# Nanobody variants against a STAS domain-containing protein

The surface that the nanobody covers consists of a stretch of β-sheet, a neighbouring helix and nearby loop residues on a STAS domain-containing protein from Nitrospirota.

Target sequence: MNNFSILSKTINGIVIFLPKGYVNDLGAENLEHACEEFLSKEMKKVVINFSEIQYINSIGASIFTGIVQKIAEHNGMLCFTNMKKVHSDVFEMLGITRHVKVFKEEKDAVNFLKESN

Starting nanobody, 125 residues: EVQLLESGGGEVQPGGSLRLSCAASGFTFSDYGMSWYRQAPGKQREWVSTISWEGITFYAESVKGRFTISRDNAKNTLYLQMSSLRAEDTAVYYCAKALGPDEQIILYGEEPLYWGQGTLVTVKP

Backbone model:
């Protein structure tokens, strides 16, 4: 009943994902698959914008560990933006945010990634 | 004017194949991601597949492994090759272009899109 979707856009070699709706195990696996497809095309600078996520369950959040690992294996960079406190608290408990740069707004992550190499 | 014209629908037996086409005009086709959606009688329209302007493909789980999306930028045409068709694939299939310009690829259920008129696919029980 609740919709799940992923918007993506590309700016200067940076992939920005905007997951929308409910991020359960299926939703997070779809996001992981989407990341993998862009990584296979050598697009290694990734932003995940949390602003449209309504809900993340614990299984969905834990799958983000796999996303972090896959990007690291490709020598890529991952940023999170627009996290709500409830989401950031869960990701901090899981140790995920230790390995990811977090910005308040998408533009800040894009600017950071543009200047990285 | 943006125009999207789907074709290739028809009746098919279970396990059969069809290839849908979408002729696009009125915009720079190669700059946009393109999608297929479908709507079965009495159901909400659902996302089927997306291909980015870079050629990266995405599929709904229900069609993964059976459907292949592709594009021919020289002919301004989007395709959906459907195989191993099932009764639940019976629907009107719509070609869709995102309303937003530029660089967005839409994987999706709720965003405003430009839609074609649709082409009917019927898989016999």
């Amino acid at each position: 009943m609740n919709n799940f979707s992923i918007l993506s856009k590309t700016i200067n070699g940076i992939v920005i994902f905007l997951p929308k709706g409910y991020v359960n195990d299926l939703g997070a696996e779809n996001l992981e698959h989407a990341c993998e497809e862009f990584l296979s095309k050598e697009m290694k600078k990734v932003v995940i914008n949390f602003s449209e996520i309504q809900y993340i369950n614990s299984i969905g959040a834990s799958i983000f560990t796999g996303i972090v690992q896959k990007i690291a294996e490709h020598n890529g960079m991952l940023c999170f933006t627009n996290m709500k406190k409830v989401h950031s608290d869960v990701f901090e408990m899981l140790g995920i945010t230790r390995h990811v740069k977090v910005f308040k707004e998408e533009k800040d992550a894009v600017n950071f990634l543009k200047e990285s190499n | 004017e943006v125009q999207l014209l789907e074709s290739g629908g028809g009746e098919v037996q279970p396990g059969g194949s069809l290839r849908l086409s979408c002729a696009a005009s009125g915009f720079t086709f190669s700059d946009y991601g393109m999608s297929w959606y479908r709507q079965a009688p009495g159901k909400q329209r659902e996302w089927v597949s997306t291909i980015s302007w870079e050629g990266i493909t995405f599929y709904a789980e229900s069609v993964k492994g059976r459907f292949t999306i592709s594009r021919d930028n020289a002919k301004n045409t989007l395709y959906l090759q459907m195989s191993s068709l099932r009764a639940e694939d019976t629907a009107v299939y719509y070609c869709a272009k995102a309303l937003g310009p530029d660089e967005q690829i839409i994987l999706y259920g709720e965003e405003p899109l430009y839609w074609g008129q649709g082409t009917l696919v019927t898989v016999k029980p």

All structures and binding effects are computed rather than measured, and they may be mistaken. Each round is compared with the parent, the best design up to that point. Numbering is sequential along each chain and follows no antibody scheme. Residues belong to the binder unless assigned to the target.

## Round 1: tyrosine in place of Phe58, aspartate in place of Glu103

If Tyr58 and Asp103 are introduced, binding is predicted to suffer. The first change adds a hydroxyl to a CDR2 ring, and the second shortens an acidic side chain in CDR3. Neither the starting design nor the variant is placed reliably on the target, so contacts cannot explain the decline.

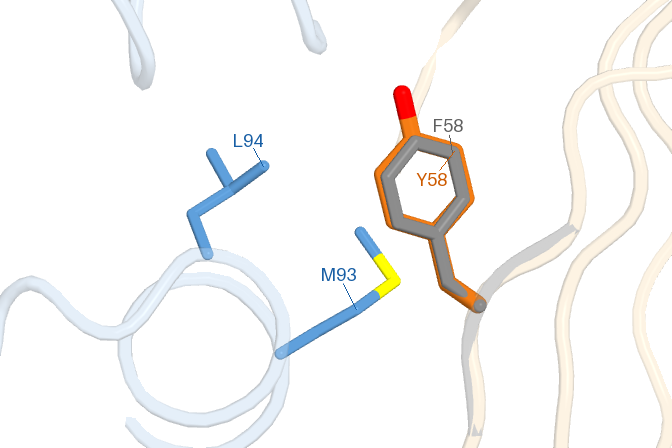
Tyrosine in place of Phe58 with target Met93 and Leu94, the parent overlaid on the new pose, with the old side chain gray, the new one orange and target residues blue. Dashes in these pictures mark polar contacts in a single prediction; a bond that most other predictions lack is treated as absent in the text.

## Round 2: methionine in place of Phe58, phenylalanine in place of Tyr108

The variant with Met58 and Phe108 is a predicted regression from the parent. It trades a CDR2 ring for a flexible chain and removes a CDR3 hydroxyl. Its position on the target is uncertain, which leaves the cause open.

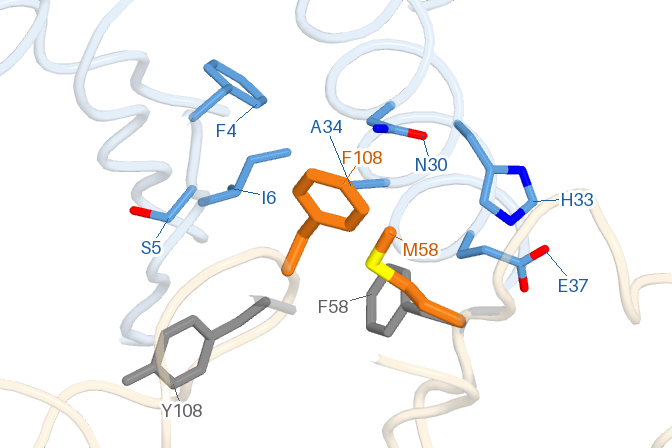
Methionine in place of Phe58 and phenylalanine in place of Tyr108 with target Phe4, Ser5, His33 and Glu37, the parent overlaid on the new pose.

## Round 3: asparagine in place of Gln104

For this binder, Asn104 hinders predicted binding. The side chain keeps its amide but is one methylene shorter. No dependable model of the complex shows why this is unfavorable, and the starting design remains the parent.

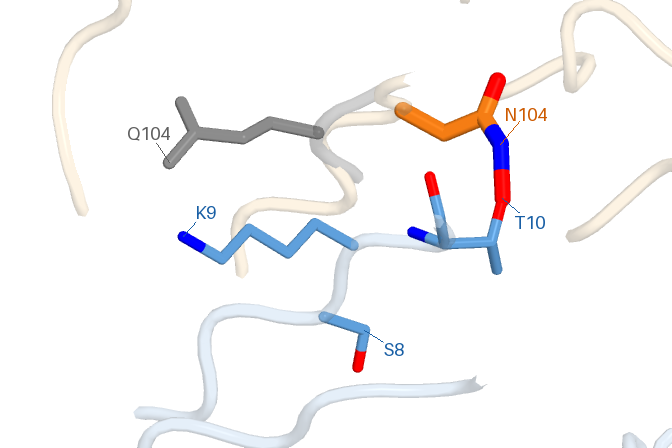
Asparagine in place of Gln104 with target Ser8, Lys9 and Thr10.

## Round 4: histidine in place of Phe58, glutamate in place of Leu107

Relative to the parent, His58 with Glu107 is expected to be detrimental to binding. Both changes make hydrophobic positions more polar, which could raise the cost of burying them, but there is no trustworthy pose against which to check this.

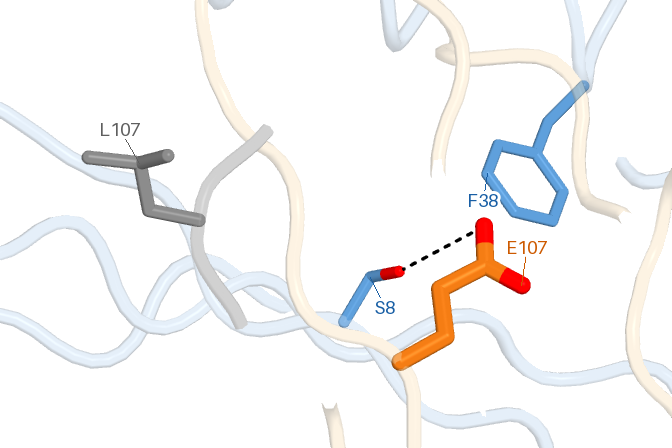
Glutamate in place of Leu107 with target Ser8 and Phe38, the parent overlaid on the new pose.

## Round 5: glycine in place of Asp102, asparagine in place of Gln104, alanine in place of Leu107

Following these three CDR3 changes, the complex shows improved predicted binding. Unlike its parent, the variant settles into a defined pose. Gly102 forms a backbone-to-backbone hydrogen bond with target Thr10, while Asn104 does the same with target Ser8 and makes a second hydrogen bond to that serine. Ala107 grazes target Phe4, Ser5 and Ile6.

The pattern suggests that CDR3 pairs with the target strand as an extension of the sheet, perhaps helped by glycine's flexibility and alanine's small size. Asn104 alone is unfavorable in round 3, so the gain appears to need at least one of the other changes. All three are carried forward.

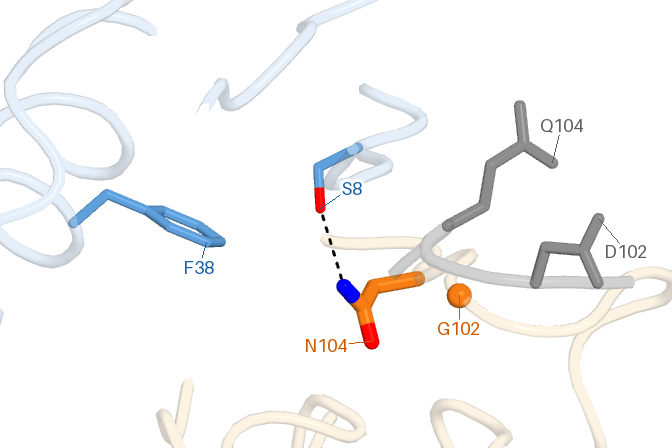
Asparagine in place of Gln104 and glycine in place of Asp102 with target Ser8 and Phe38, the parent overlaid on the new pose.

## Round 6: methionine in place of Glu54 and of Glu103, phenylalanine in place of Ala107

If these three hydrophobic residues are introduced, predicted binding falls sharply. In the parent, Glu54 hydrogen-bonds to target Thr10 and rests against target Phe38, Glu103 lies against target Leu7, and Ala107 skims the strand. The variant has no reliable placement. A lost polar bond or crowding at position 107 could be responsible, but the effects cannot be separated.

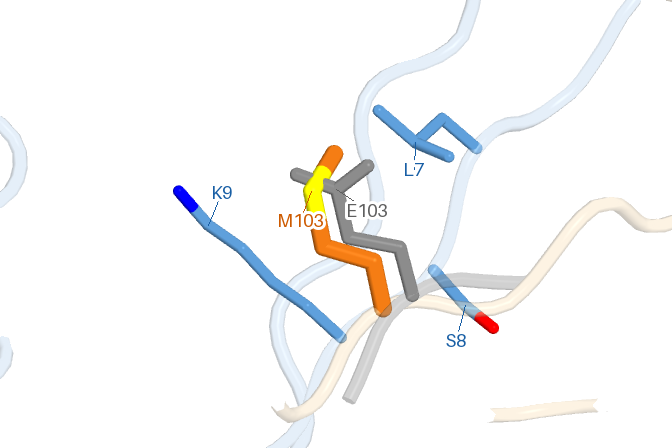
Methionine in place of Glu103 with target Leu7, Ser8 and Lys9.

## Round 7: valine in place of Ile105, tyrosine in place of Pro112

The variant with Val105 and Tyr112 is a predicted improvement on the parent. Pro112 has no consistent contact with the target, whereas Tyr112 lies against target Leu7 and Lys20, whose aliphatic carbons suit an aromatic ring. Ile105 packs against target Leu7, while the smaller valine only brushes target Ile6 and Leu7. The ring plausibly supplies the gain, although valine may help by making room. Both changes pass into the parent.

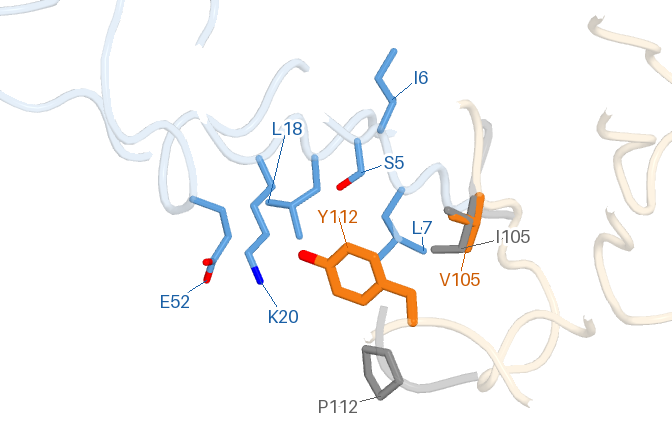
Tyrosine in place of Pro112 and valine in place of Ile105 with target Ile6, Leu7, Leu18 and Lys20.

## Round 8: glutamate in place of Gly102, leucine in place of Ile106, phenylalanine in place of Tyr112

For this binder, Glu102, Leu106 and Phe112 together greatly hinder modelled binding. Positions 102 and 106 keep their backbone bonds to target Thr10 and Ile6, and leucine adds packing against that isoleucine. However, the pose shifts, and Phe112 retains target Lys20 but loses target Leu7. The lost packing or reduced flexibility at position 102 may contribute, and the parent is retained.

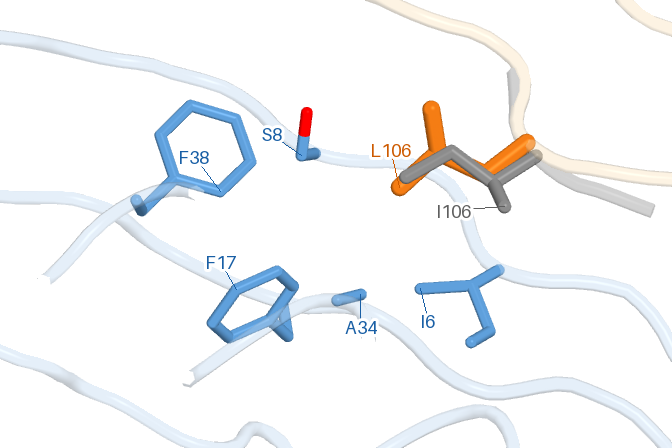
Leucine in place of Ile106 with target Ile6, Ser8, Phe17, Ala34 and Phe38.

## Round 9: asparagine in place of Glu54, histidine in place of Phe58, phenylalanine in place of Glu103

Asn54, His58 and Phe103 together are expected to be strongly detrimental to binding. The parent's Phe58 covers His33, Ala34 and Glu37 on the target helix, while the two glutamates contact target Thr10, Phe38 and Leu7. The variant cannot be positioned with confidence. Disturbing helix and strand contacts at once may be more than the interface tolerates.

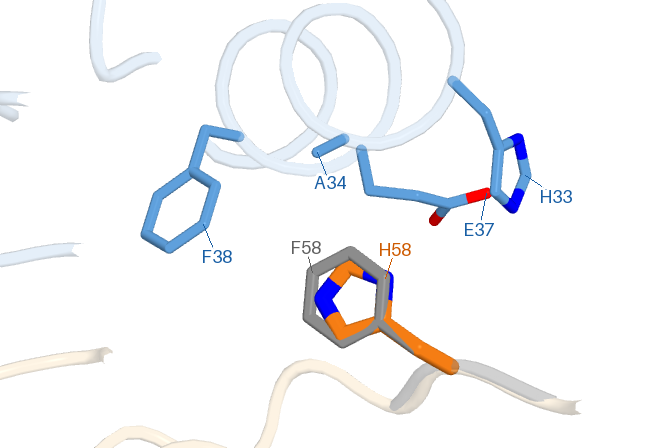
Histidine in place of Phe58 with target His33, Ala34, Glu37 and Phe38, the variant overlaid on the parent's pose.

## Round 10: glycine in place of Tyr108

Following the change to Gly108, the complex shows improved computed binding. Tyr108 uses its backbone to hydrogen-bond to the backbone of target Phe4 and to target Ser5, whereas glycine makes only glancing contact with both. The contacts therefore do not explain the gain. Removing the ring may relieve strain in the loop, although this is an inference. Gly108 is carried forward.

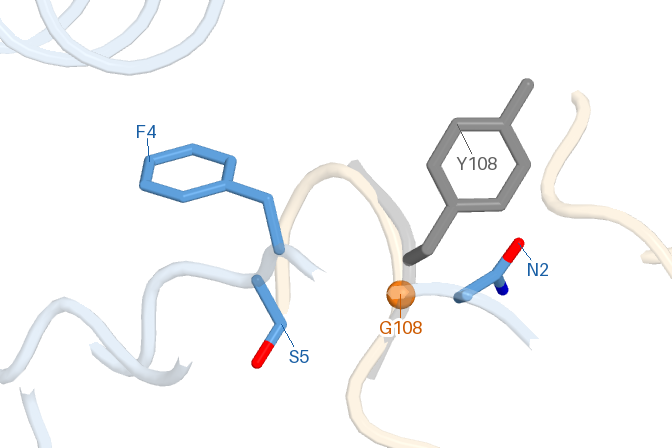
Glycine in place of Tyr108 with target Asn2, Phe4 and Ser5.

## Round 11: arginine in place of Trp53, aspartate in place of Glu103, leucine in place of Ile106

If Arg53, Asp103 and Leu106 are introduced, the prediction is weaker binding. Trp53 lies against target Thr10, and arginine replaces that packing with a hydrogen bond to the threonine's backbone. Asp103 keeps the contacts with target Leu7 and Lys9. Leu106 keeps its backbone bond to target Ile6 and adds packing there, and Ala107 gains a backbone bond to the same residue.

Elsewhere, Glu54 no longer packs against target Phe38, nor Glu111 against target Lys20. These losses, together with that of the broad indole surface, may outweigh the new bonds.

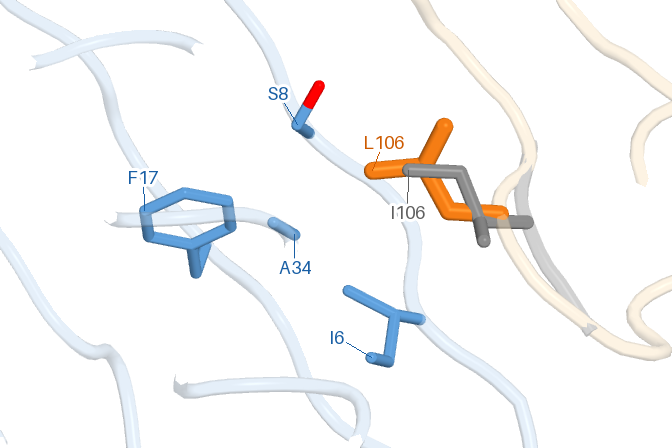
Leucine in place of Ile106 with target Ile6, Ser8, Phe17 and Ala34.

## Round 12: methionine in place of Phe58, arginine in place of Gly108 and of Glu111

The variant with Met58, Arg108 and Arg111 is a large predicted regression, and it lacks a dependable pose. In the parent, Glu111 forms a salt bridge with target Lys20, so arginine would bring like charges together. The variant also removes the ring that covers the target helix and adds bulk where Gly108 skims the strand. Any of these could contribute.

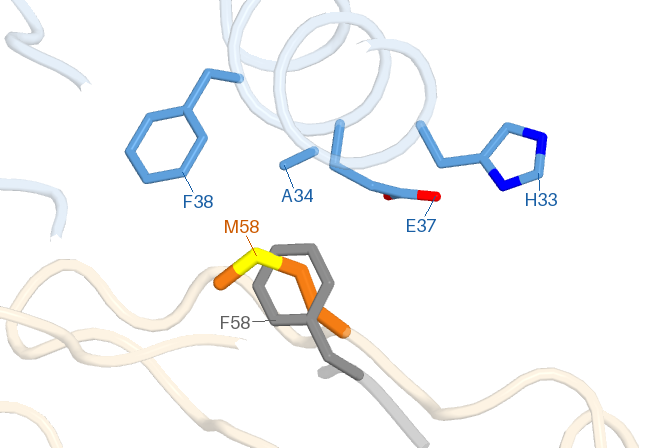
Methionine in place of Phe58 with target His33, Ala34, Glu37 and Phe38.

## Round 13: alanine in place of Phe58 and of Gly109

For this binder, the two alanines severely hinder predicted binding, and the placement becomes uncertain. A methyl group is unlikely to span target His33, Ala34 and Glu37 as Phe58 does. Gly109 only brushes target Ser5, but it may permit a backbone turn that alanine disfavors, so the loss cannot be assigned to the ring alone.

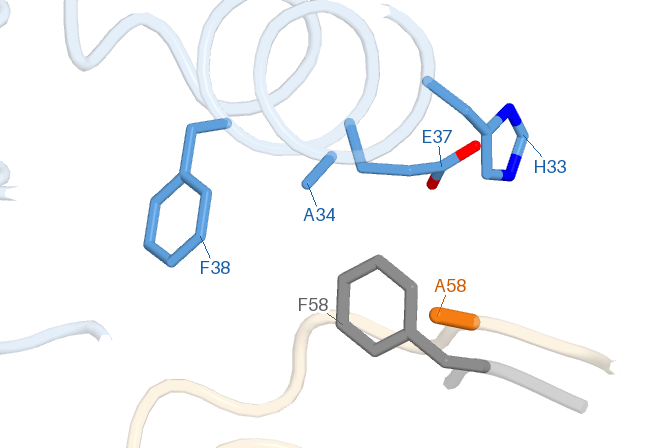
Alanine in place of Phe58 with target His33, Ala34, Glu37 and Phe38.

## Round 14: proline in place of Thr57, tyrosine in place of Gly108

Relative to the parent, Pro57 with Tyr108 is expected to be detrimental to binding. Thr57 has no persistent target contact, and proline just reaches target His33. Tyr108 regains its backbone bonds to target Phe4 and Ser5 and adds a hydrogen bond and packing at target Asn2. As in round 10, tyrosine's extra contacts accompany the poorer result, although proline's rigid backbone may also carry a cost.

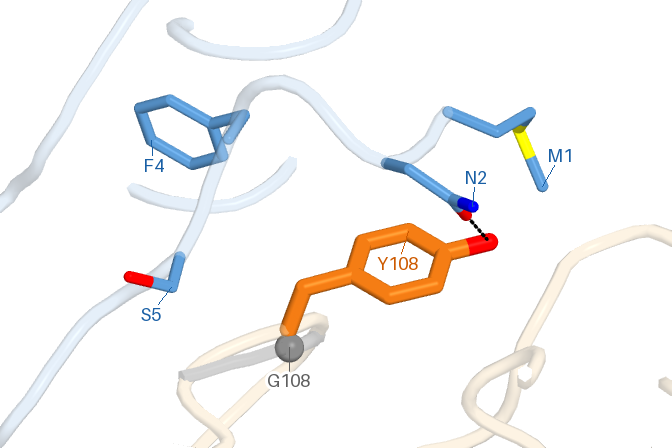
Tyrosine in place of Gly108 with target Met1, Asn2, Phe4 and Ser5.

## Round 15: valine in place of Ile106, glutamate in place of Gly109

Following the changes to Val106 and Glu109, the complex shows greatly impaired predicted binding. The parent's Ile106 bonds to target Ile6 through the backbone, and Gly109 sits lightly against target Ser5. The variant has no well-defined pose. Valine could in principle keep that bond, which casts some suspicion on the loss of glycine, but neither change is tested alone.

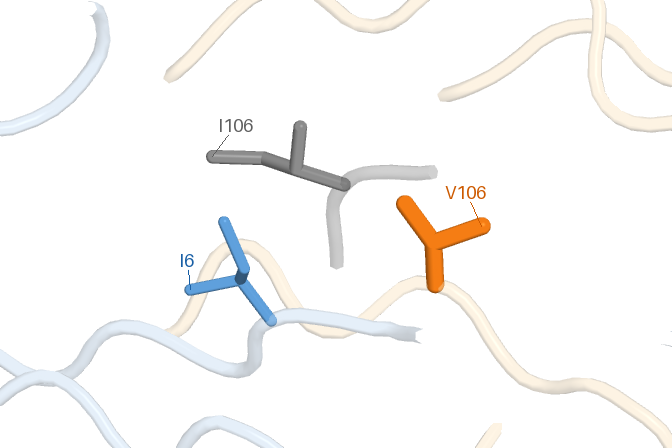
Valine in place of Ile106 with target Ile6, the variant overlaid on the parent's pose.

## Round 16: leucine in place of Ile56, asparagine in place of Gly108

If Leu56 and Asn108 are introduced, predicted binding stays about the same. Leucine covers target Glu37, Phe38 and Lys41 just as isoleucine does, consistent with a patch that accepts either aliphatic shape. Asn108 replaces glycine's light contacts with a backbone bond to target Phe4. The pair brings no net benefit, and the parent is retained.

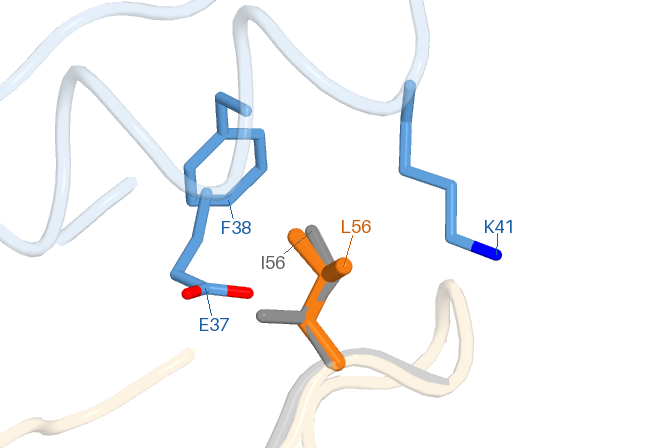
Leucine in place of Ile56 with target Glu37, Phe38 and Lys41.

## Round 17: tyrosine in place of Asn104

The Tyr104 variant is a large predicted regression from the parent. Tyrosine preserves the hydrogen bonding to target Ser8 and adds packing against target Ser8 and Phe38, while Gly108 gains a backbone bond to target Phe4. Glu54, however, loses both its bond to target Thr10 and its contact with target Phe38. The larger ring probably displaces Glu54, so that a local gain in CDR3 comes at the expense of CDR2.

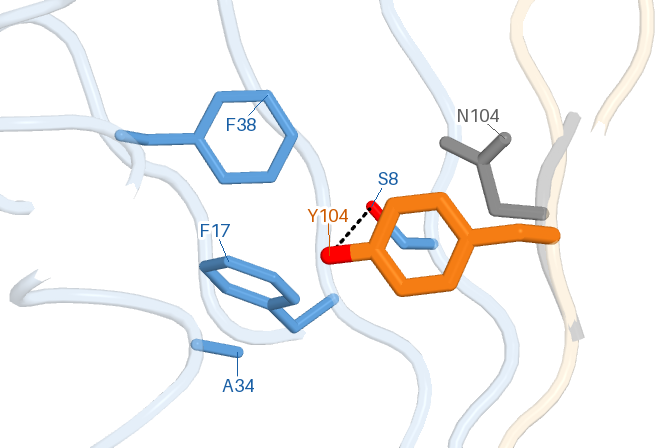
Tyrosine in place of Asn104 with target Ser8, Phe17, Ala34 and Phe38.

## The best design and what the target favors

The best design is the variant from round 10, which carries Gly102, Asn104, Val105, Ala107, Gly108 and Tyr112, all in CDR3. Its predicted binding is far better than that of the starting design, and its interface is modelled with moderate confidence.

Final sequence: EVQLLESGGGEVQPGGSLRLSCAASGFTFSDYGMSWYRQAPGKQREWVSTISWEGITFYAESVKGRFTISRDNAKNTLYLQMSSLRAEDTAVYYCAKALGPGENVIAGGEEYLYWGQGTLVTVKP

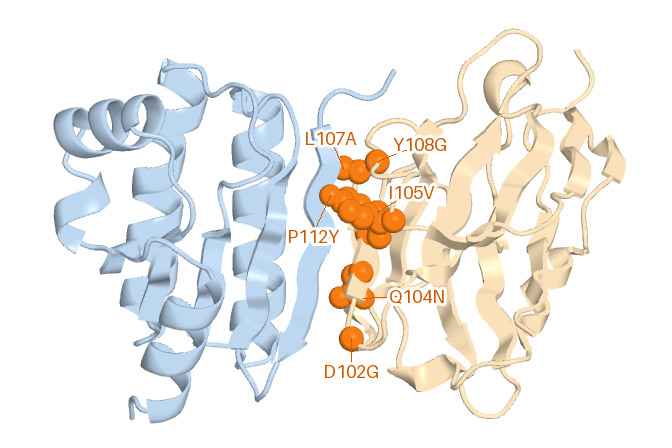
The whole final complex, with the target pale blue, the binder pale orange and side chains that differ from the start as orange spheres.

The predictions favor a CDR3 that runs along the target strand, with the backbones of Gly102, Asn104 and Ile106 bonded to target Thr10, Ser8 and Ile6, respectively. In this setting they prefer a compact polar side chain at 104, glycine at 102 and small residues at 107 to 109. Beside this pairing, Glu103 lies against target Leu7 and Lys9, the Tyr112 ring covers target Leu7 and Lys20, and acidic Glu111 complements that lysine.

In CDR2, the favored designs present phenylalanine at 58 and a branched aliphatic residue at 56 to the target helix. Trp53 supplies aromatic packing against target Thr10, and Glu54 links that threonine with target Phe38. Most of these preferences rest on combined changes, and only positions 104 and 108 are tested singly.

The predictions disfavor tyrosine at 104 or 108 and, less certainly, replacing Phe58, Glu54 or Gly109 or reversing the charge at 111. Added contacts alone are a poor guide, since several variants gain them and still fare worse. The computed advantage lies with designs that hold the strand and the helix together.